# Side-chain changes in a nanobody designed against MsrA

The binder covered a largely helical surface of an alphaproteobacterial peptide methionine sulfoxide reductase, MsrA, an enzyme that repairs oxidized methionine. This surface combined aromatic side chains with cysteines and several charged residues.

Target sequence: MKNYFLHTLLYALIVFLPQLTLASERIAYFGGGCFWCTEADFAKIAGVQDVVSGYMGGHVVNPAYTDVSKGTTGHYEIVKVVYDDKKVSFENLVQAFWRMIDPTDGDGSFCDRGQQYSSVIFYNSDRQKLVSTKALKALDASGKFLKPVATKVLAAEAFYPAEEHHQNYAKKNPIRYKFYRSRCGRDDFINQHWKGDDKVYR

Starting binder, a nanobody (VHH): EVQLVESGGGQVETGGSLRLSCQASGSPFSRFIMAWFRQRPGKEREFVATITPVNLKTTYGSSVKGRFTISRDNAKSTVYLQMNSLKPEDTAVYYCYAIGEGEDSWGQGTQVTVSS

The predicted pose of the binder on its target:
Amino acid sequence: MKNYFLHTLLYALIVFLPQLTLASERIAYFGGGCFWCTEADFAKIAGVQDVVSGYMGGHVVNPAYTDVSKGTTGHYEIVKVVYDDKKVSFENLVQAFWRMIDPTDGDGSFCDRGQQYSSVIFYNSDRQKLVSTKALKALDASGKFLKPVATKVLAAEAFYPAEEHHQNYAKKNPIRYKFYRSRCGRDDFINQHWKGDDKVYR
Amino acid sequence: EVQLVESGGGQVETGGSLRLSCQASGSPFSRFIMAWFRQRPGKEREFVATITPVNLKTTYGSSVKGRFTISRDNAKSTVYLQMNSLKPEDTAVYYCYAIGEGEDSWGQGTQVTVSS
């Protein structure tokens, strides 16, 4: 009788241990224009475990790419960044994000025009809201750009994954991606404003 | 899916001019980077020119810079290649190319022959 009670208590303690989870894996949402480019850029950051291209912020449930690209859904093109917060902080992801975009462009990103291509941070916690808002204010106050920072900071909503052929596009289509990436002035803009800043990724 | 059809190819004497056109359909033209490539006899396909959809930035291959001009008319969904001061080495099949987020496409090509 006493021995099976001890084994029962041990099994009960083991069953309750799954609720003591280590929160090393985090999710962040960024929109930086063409999600082929933002997906590729975030994927290079040490501590980023996965990057999924998708849509957020609009009124259409389960939107198709063709409708988002027309600008009729209210959605942004965004990436879901899955990261190990013991290897990279959300603060560092936001700093890397500034180095991927033109944060002063309120009507698109480089070759891509429309709200769906404009820059945004979708926060999913009070901490992410605070960090994003503080980082935006600091960037705007830095005098780095001649125009005000136009990046939006919004509460996260439902995330809709983009179609499979959009996922990992730069890896799947390296020649087409390089041709597309090199023509619209993204890398030239980044080099002009951040030249000599090798902090997070290239 | 975007469809591309080239026209305006043909035979011309050295020093002459031709204007190529590429008509796009099936997808919104104004979102595409448009380009011209060519394939000379016995050679691989090579870059000729690009034009971006928004700020209309143009880039040219070194062998055509100063002689060729790329332009686009978004209202007509058409990209053009004005080819001046043509040389025998410009003899090639010229291909229209479109790339945007979501898709890319090639035209069927149009032959340009420059006689000496």
């Amino acid at each position: 009788m006493k021995n099976y009670f001890l084994h029962t208590l041990l099994y009960a303690l083991i069953v309750f241990l799954p609720q003591l989870t280590l929160a090393s894996e985090r999710i962040a949402y960024f929109g930086g224009g063409c999600f082929w480019c933002t997906e590729a850029d975030f994927a290079k950051i040490a501590g980023v475990q996965d990057v999924v291209s998708g849509y957020m912020g609009g009124h259409v449930v389960n939107p198709a790419y063709t409708d988002v690209s027309k600008g009729t859904t209210g959605h942004y093109e965004i990436v879901k960044v899955v990261y190990d917060d013991k290897k990279v902080s959300f603060e560092n992801l936001v700093q890397a994000f500034w180095r991927m975009i033109d944060p002063t462009d309120g009507d698109g990103s480089f070759c891509d025009r429309g709200q769906q291509y404009s820059s945004v941070i979708f926060y999913n916690s009070d901490r992410q809201k605070l960090v994003s808002t503080k980082a935006l204010k600091a960037l705007d106050a830095s005098g780095k750009f001649l125009k005000p920072v136009a990046t939006k900071v919004l509460a996260a909503e439902a995330f809709y994954p983009a179609e499979e052929h959009h996922q990992n596009y730069a890896k799947k289509n390296p020649i087409r991606y390089k041709f597309y990436r090199s023509r619209c002035g993204r890398d030239d803009f980044i080099n002009q404003h951040w030249k000599g800043d090798d902090k997070v990724y290239r | 899916e975007v469809q591309l059809v080239e026209s305006g190819g043909g035979q011309v004497e050295t020093g002459g001019s031709l204007r190529l056109s590429c008509q796009a359909s099936g997808s919104p033209f104004s979102r595409f980077i448009m380009a011209w490539f060519r394939q000379r006899p016995g050679k691989e396909r090579e870059f000729v020119a690009t034009i971006t959809p928004v700020n209309l930035k143009t880039t040219y291959g070194s062998s055509v810079k100063g002689r060729f001009t790329i332009s686009r008319d978004n209202a007509k969904s058409t990209v053009y290649l004005q080819m001046n001061s043509l040389k025998p080495e410009d003899t090639a099949v010229y291909y229209c190319y479109a790339i945007g987020e979501g898709e890319d496409s090639w035209g069927q090509g149009t032959q340009v022959t420059v006689s000496s």

Residues are numbered sequentially along each chain, without an antibody numbering scheme. All structures and binding outcomes described here were computed, and none was measured. Each step made one change to the best design so far and was judged against that design.

## CDR3 and CDR1 near the target's W36 and Y65

The first step was E103W, in CDR3, where the binder's glutamate only grazed the target's W36. If this change were made, binding would probably be severely compromised. The variant could not be placed reliably on the target and was set aside. A bulky indole may have been hard to accommodate, or the loop may have needed the charge; the original light contact did not distinguish these possibilities.

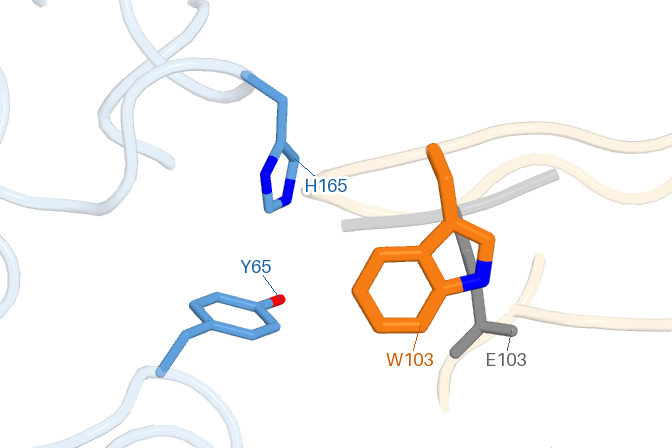
E103W near the target's Y65 and H165, with the old side chain in gray, the new one in orange and target residues in blue. Only one of the repeated predictions is pictured each time, with dashes for its possible hydrogen bonds; only those that persist from model to model count as bonds in the text.

In CDR1, R31K replaced an arginine that lay lightly against the target's Y65, S69 and Y117. Predicted binding under this change was essentially preserved. The lysine made no lasting contact with the target, suggesting that those light contacts contributed little, at least while the positive charge remained. Arginine was retained.

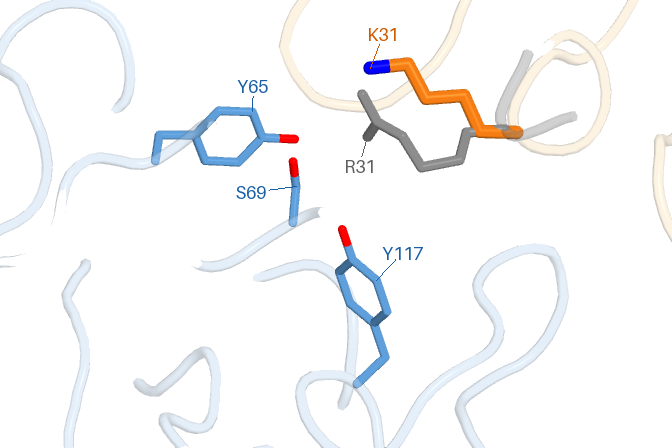
R31K with the target's Y65, S69 and Y117.

G102A added a methyl group to a CDR3 glycine that skimmed the target's W36, Y65 and H166. Compared with the best design so far, the variant was predicted to bind much more weakly, and no dependable binding arrangement emerged. Glycine fits tight spaces and permits backbone angles that other residues disfavor, and either property could have mattered here. The change was dropped.

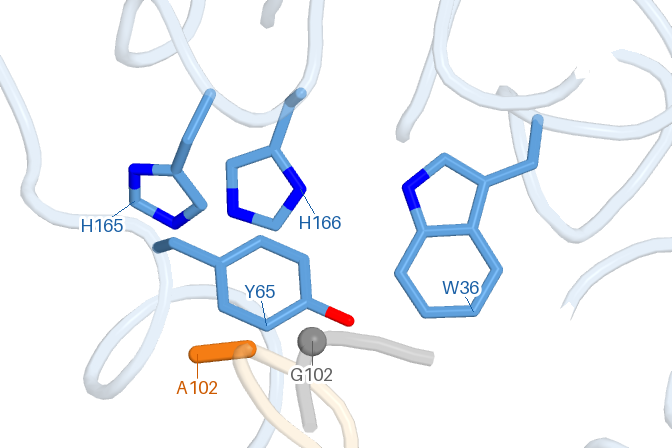
G102A among the target's W36, Y65, H165 and H166.

## CDR2 and the target's C111, R183 and D188

K57T shortened a CDR2 lysine that formed a salt bridge with the target's D188. With this change, the modelled binder held the target about as firmly. Threonine had no persistent target contact, so the salt bridge appeared dispensable, perhaps because an exposed ion pair gains little over solvation by water. Lysine stayed in place.

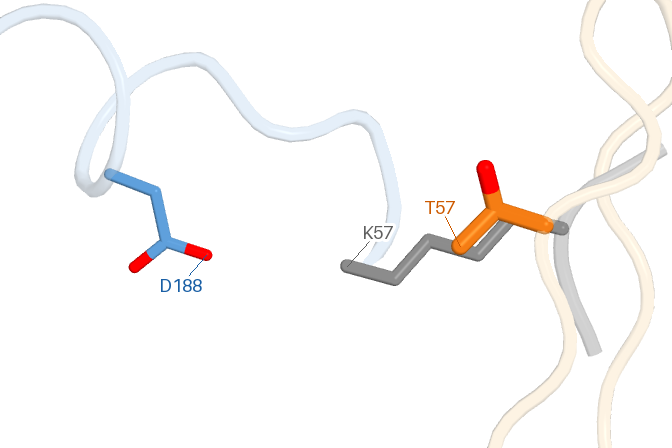
K57T and the target's D188.

The next step, T50Y, altered a CDR2 threonine at the fringe of the target's F179 and R183. Were it made, binding would probably be greatly compromised. The position of the variant on the target was uncertain, and it was not kept. Although tyrosine can stack with phenylalanine or arginine, the ring may have needed more room than this site offered.

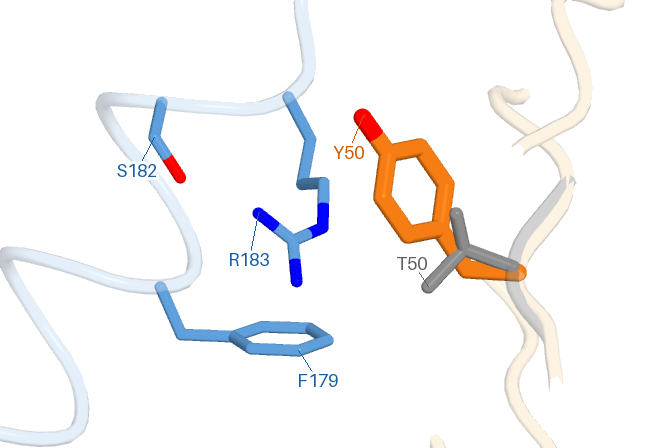
T50Y, overlaid on the earlier design's pose, with the target's F179, S182 and R183.

T52Q lengthened a CDR2 side chain that rested against C111, in a loop of the target. Binding under this change was predicted to improve. Glutamine still lay against C111, and the binder's I33, in CDR1, now met that cysteine too. The longer polar side chain may have let the two binder loops settle more closely around it. This variant became the best design so far.

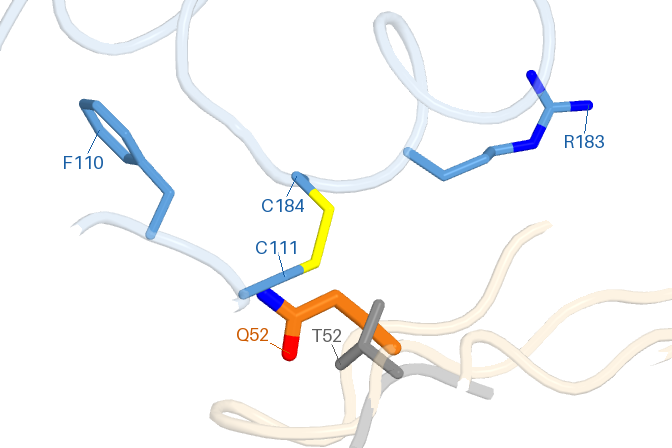
T52Q with the target's F110, C111, R183 and C184.

Q52M then exchanged that glutamine, in contact with the target's C111, for a nonpolar residue of similar length. Against the best design so far, the variant was expected to bind far more weakly. It had no well-defined placement on the target. Length alone was apparently insufficient, and the amide's capacity for hydrogen bonding may have been important. Glutamine was kept.

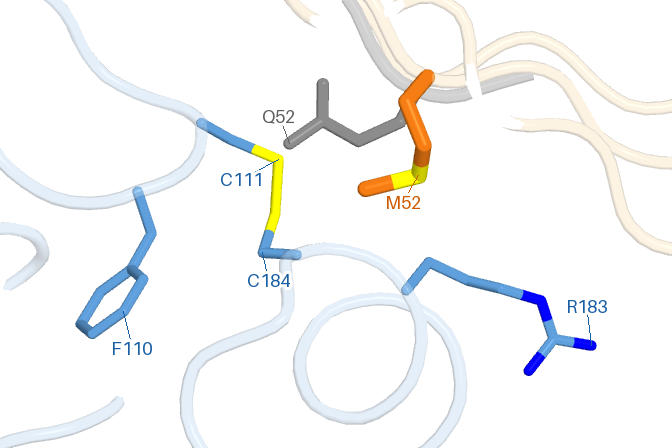
Q52M with the target's F110, C111, R183 and C184.

## The binder around the target's F179, Y180 and Y65

Y97F removed the hydroxyl from a tyrosine at the base of CDR3 that leaned on the target's F179. In the prediction, this binder held the target much less firmly. The phenylalanine still met F179, but the binder's Q52 left C111 to lie against R183 and hydrogen-bond to its backbone. The hydroxyl had no identified partner on the target, so it may instead have supported the binder's own structure or orientation. Tyrosine was retained.

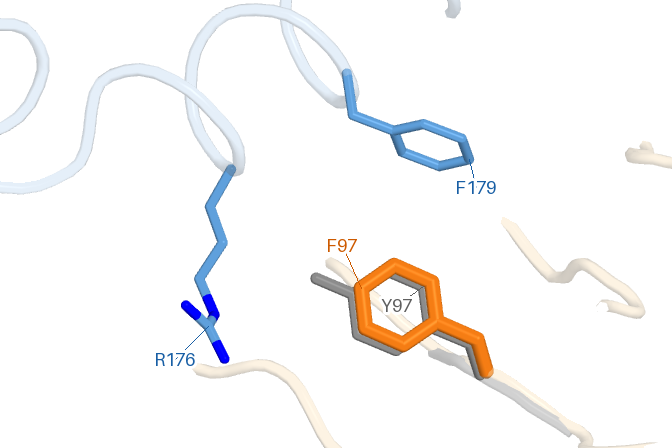
Y97F beside the target's R176 and F179.

R31E reversed the charge of the CDR1 arginine, which in the current model formed a hydrogen bond with the target's Y65. With this change, binding would probably be badly compromised. No trustworthy model of the complex was obtained, and the change was discarded. Because lysine had been tolerated without steady contacts, charge seemed a likelier explanation than loss of the hydrogen bond.

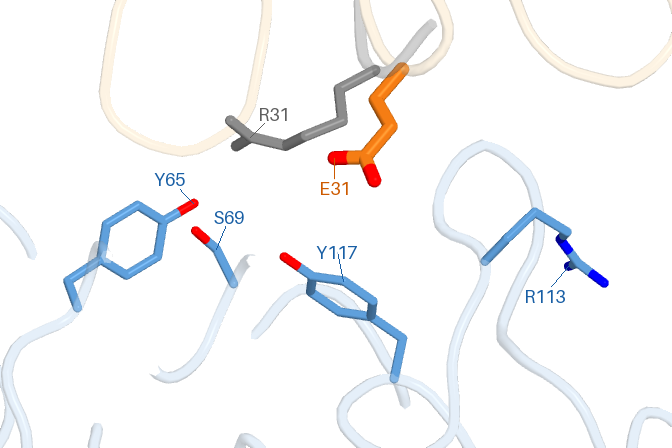
R31E, overlaid on the earlier design's pose, with the target's Y65, S69, R113 and Y117.

G100S gave a small polar side chain to a CDR3 glycine that brushed the target's W36 and Y180. Predicted binding was improved. Serine touched the same residues just as lightly, while the binder's Q52 gained a hydrogen bond to the backbone of the target's C184. The benefit was therefore plausibly indirect, with serine restraining CDR3 and adjusting how the whole binder sat. G100S was carried forward alongside T52Q.

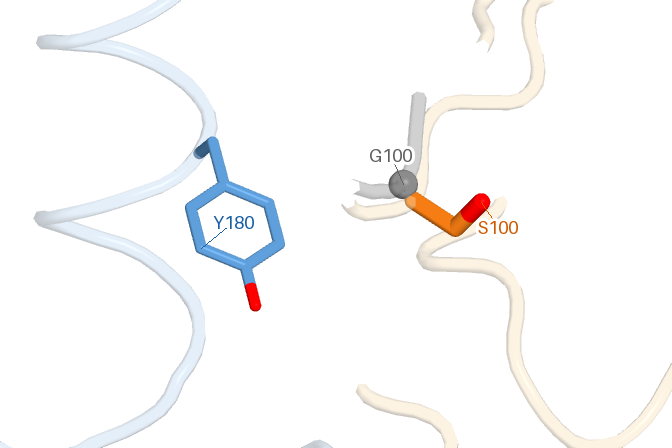
G100S and the target's Y180.

R31Q placed a neutral amide at the CDR1 arginine, which now made only glancing contact with the target's S69 and Y117. Relative to the best design so far, the variant was computed to bind much more weakly, and it was not adopted. Glutamine found no stable partner, and the binder's Q52 gave up C111 and the C184 hydrogen bond for contact with R183 and a bond to its backbone. The variants at position 31 together suggested a preference for positive charge, although the contacts did not reveal why.

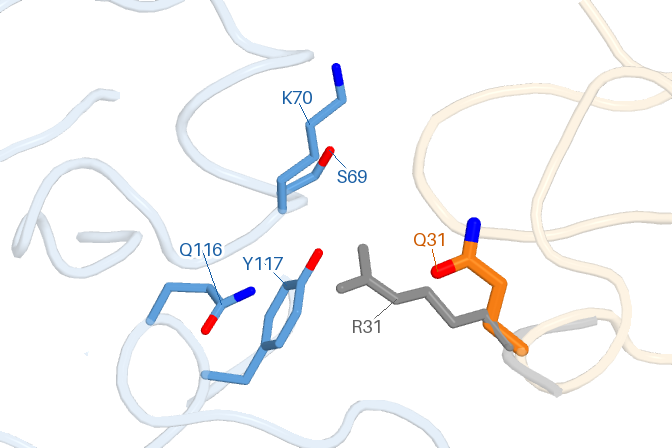
R31Q with the target's S69, K70, Q116 and Y117.

G102D introduced a carboxylate at the CDR3 glycine lying just within reach of the target's W36, Y65 and H166. The modelled binder held the target far less firmly. Aspartate did press against Y65, but the binder's Q52 again moved from C111 and C184 to R183. Since alanine had also fared poorly, the likely problem was having a side chain here at all, possibly compounded by placing an acid between the binder's E101 and E103. Glycine remained.

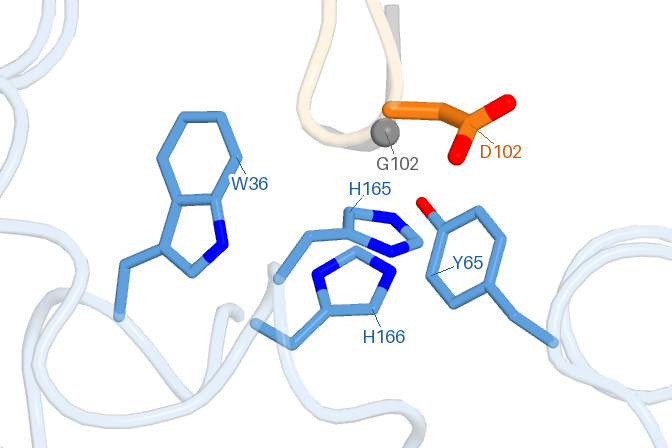
G102D among the target's W36, Y65, H165 and H166.

## The target's helical face from R176 to D188

K57R substituted another basic residue for the CDR2 lysine paired with the target's D188. If it were made, binding would probably be little affected. Arginine maintained the salt bridge, while the binder's D104 lost its close packing against the target's R176. As threonine had performed similarly, position 57 seemed to contribute little either way. Lysine was kept.

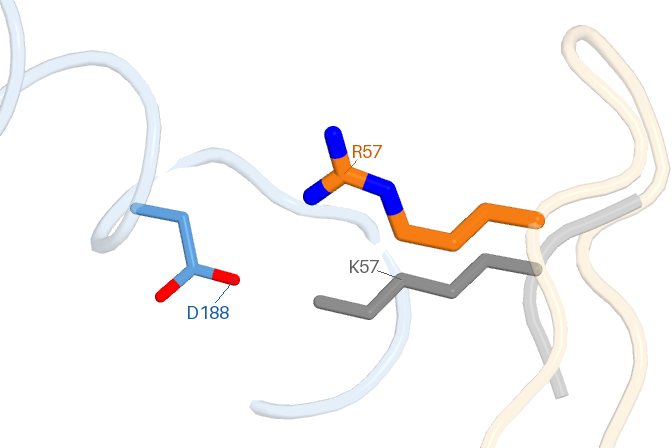
K57R and the target's D188.

I99L changed the branching of a CDR3 side chain nestled against the target's R176, F179 and Y180. Binding under this change was predicted to be impaired. Leucine reached the same residues, so the contacts alone did not account for the loss. Isoleucine branches closer to the backbone and may have fitted the aromatic patch better or held the loop more rigidly. It was retained.

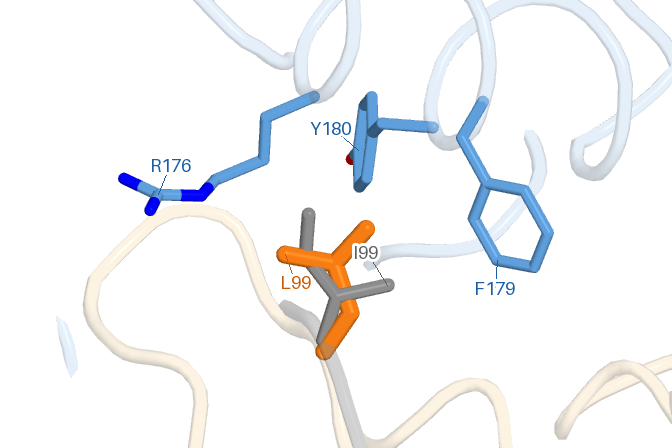
I99L against the target's R176, F179 and Y180.

Q52T restored the original CDR2 threonine in place of the glutamine that touched the target's C111 and hydrogen-bonded to the C184 backbone. Set against the best design so far, the variant was predicted to bind more weakly. Threonine rested on R183 instead, and the binder's I33 also lost C111. The shorter side chain presumably could not span the same distance, indicating that glutamine remained useful with S100 present. The reversion was not kept.

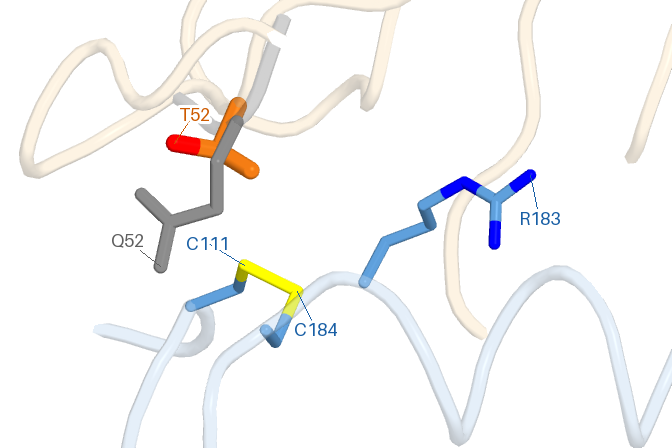
Q52T with the target's C111, R183 and C184.

T50Q extended the CDR2 threonine that by now sat against the target's R183. With this change, the binder was expected to hold the target much less firmly. Its placement could not be established with confidence, and threonine was retained. Larger residues had fared poorly here whether aromatic or flexible, which suggested limited space.

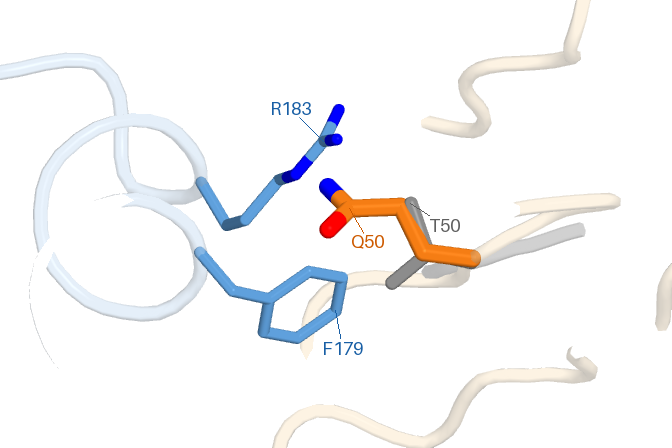
T50Q beside the target's F179 and R183.

## The interface as a whole

The best design overall carried T52Q and G100S. It was predicted to bind far better than the starting nanobody, and its interface was modelled with confidence.

Final binder sequence: EVQLVESGGGQVETGGSLRLSCQASGSPFSRFIMAWFRQRPGKEREFVATIQPVNLKTTYGSSVKGRFTISRDNAKSTVYLQMNSLKPEDTAVYYCYAISEGEDSWGQGTQVTVSS

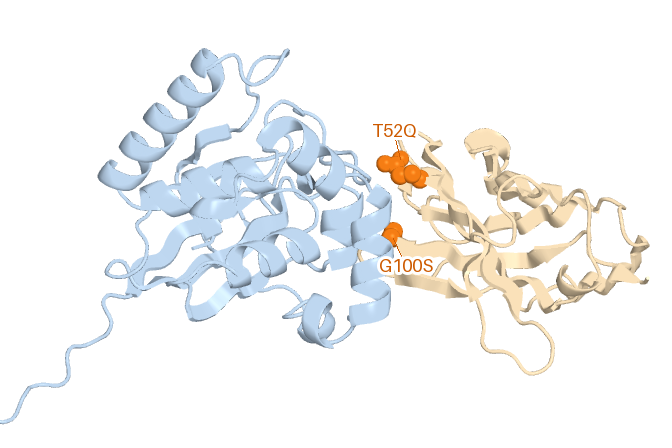
The whole final complex, with the target in pale blue, the binder in pale orange and the side chains that differ from the start as orange spheres.

The predictions favored hydrophobic and aromatic cover for the target's F179 and Y180. The binder's F37, F47, Y97 and I99 surrounded F179, while I33 spanned C111, Y180, R183 and C184. Tyrosine was preferred to phenylalanine at position 97, and isoleucine to leucine at 99. At the target's C111, flanked by the binder's P53 and V54, the models favored a long, polar glutamine at 52 that could also reach the C184 backbone.

In CDR3, E101 lay against the target's C34, F35, W36 and Y65 and hydrogen-bonded to Y65 and the F35 backbone, despite the like charge of the target's E77 nearby. The binder's D104 formed a salt bridge with R176. Neither acidic residue was varied, so their importance rested on modelled contacts alone.

Lightly contacting binder positions also mattered. The predictions favored serine at 100, glycine at 102, a compact threonine at 50 and a positive charge at 31, while position 57 tolerated the loss of its salt bridge. They argued against enlarging residues 50 or 102, placing tryptophan at 103, neutralizing or reversing the charge at 31, and making residue 52 shorter or nonpolar.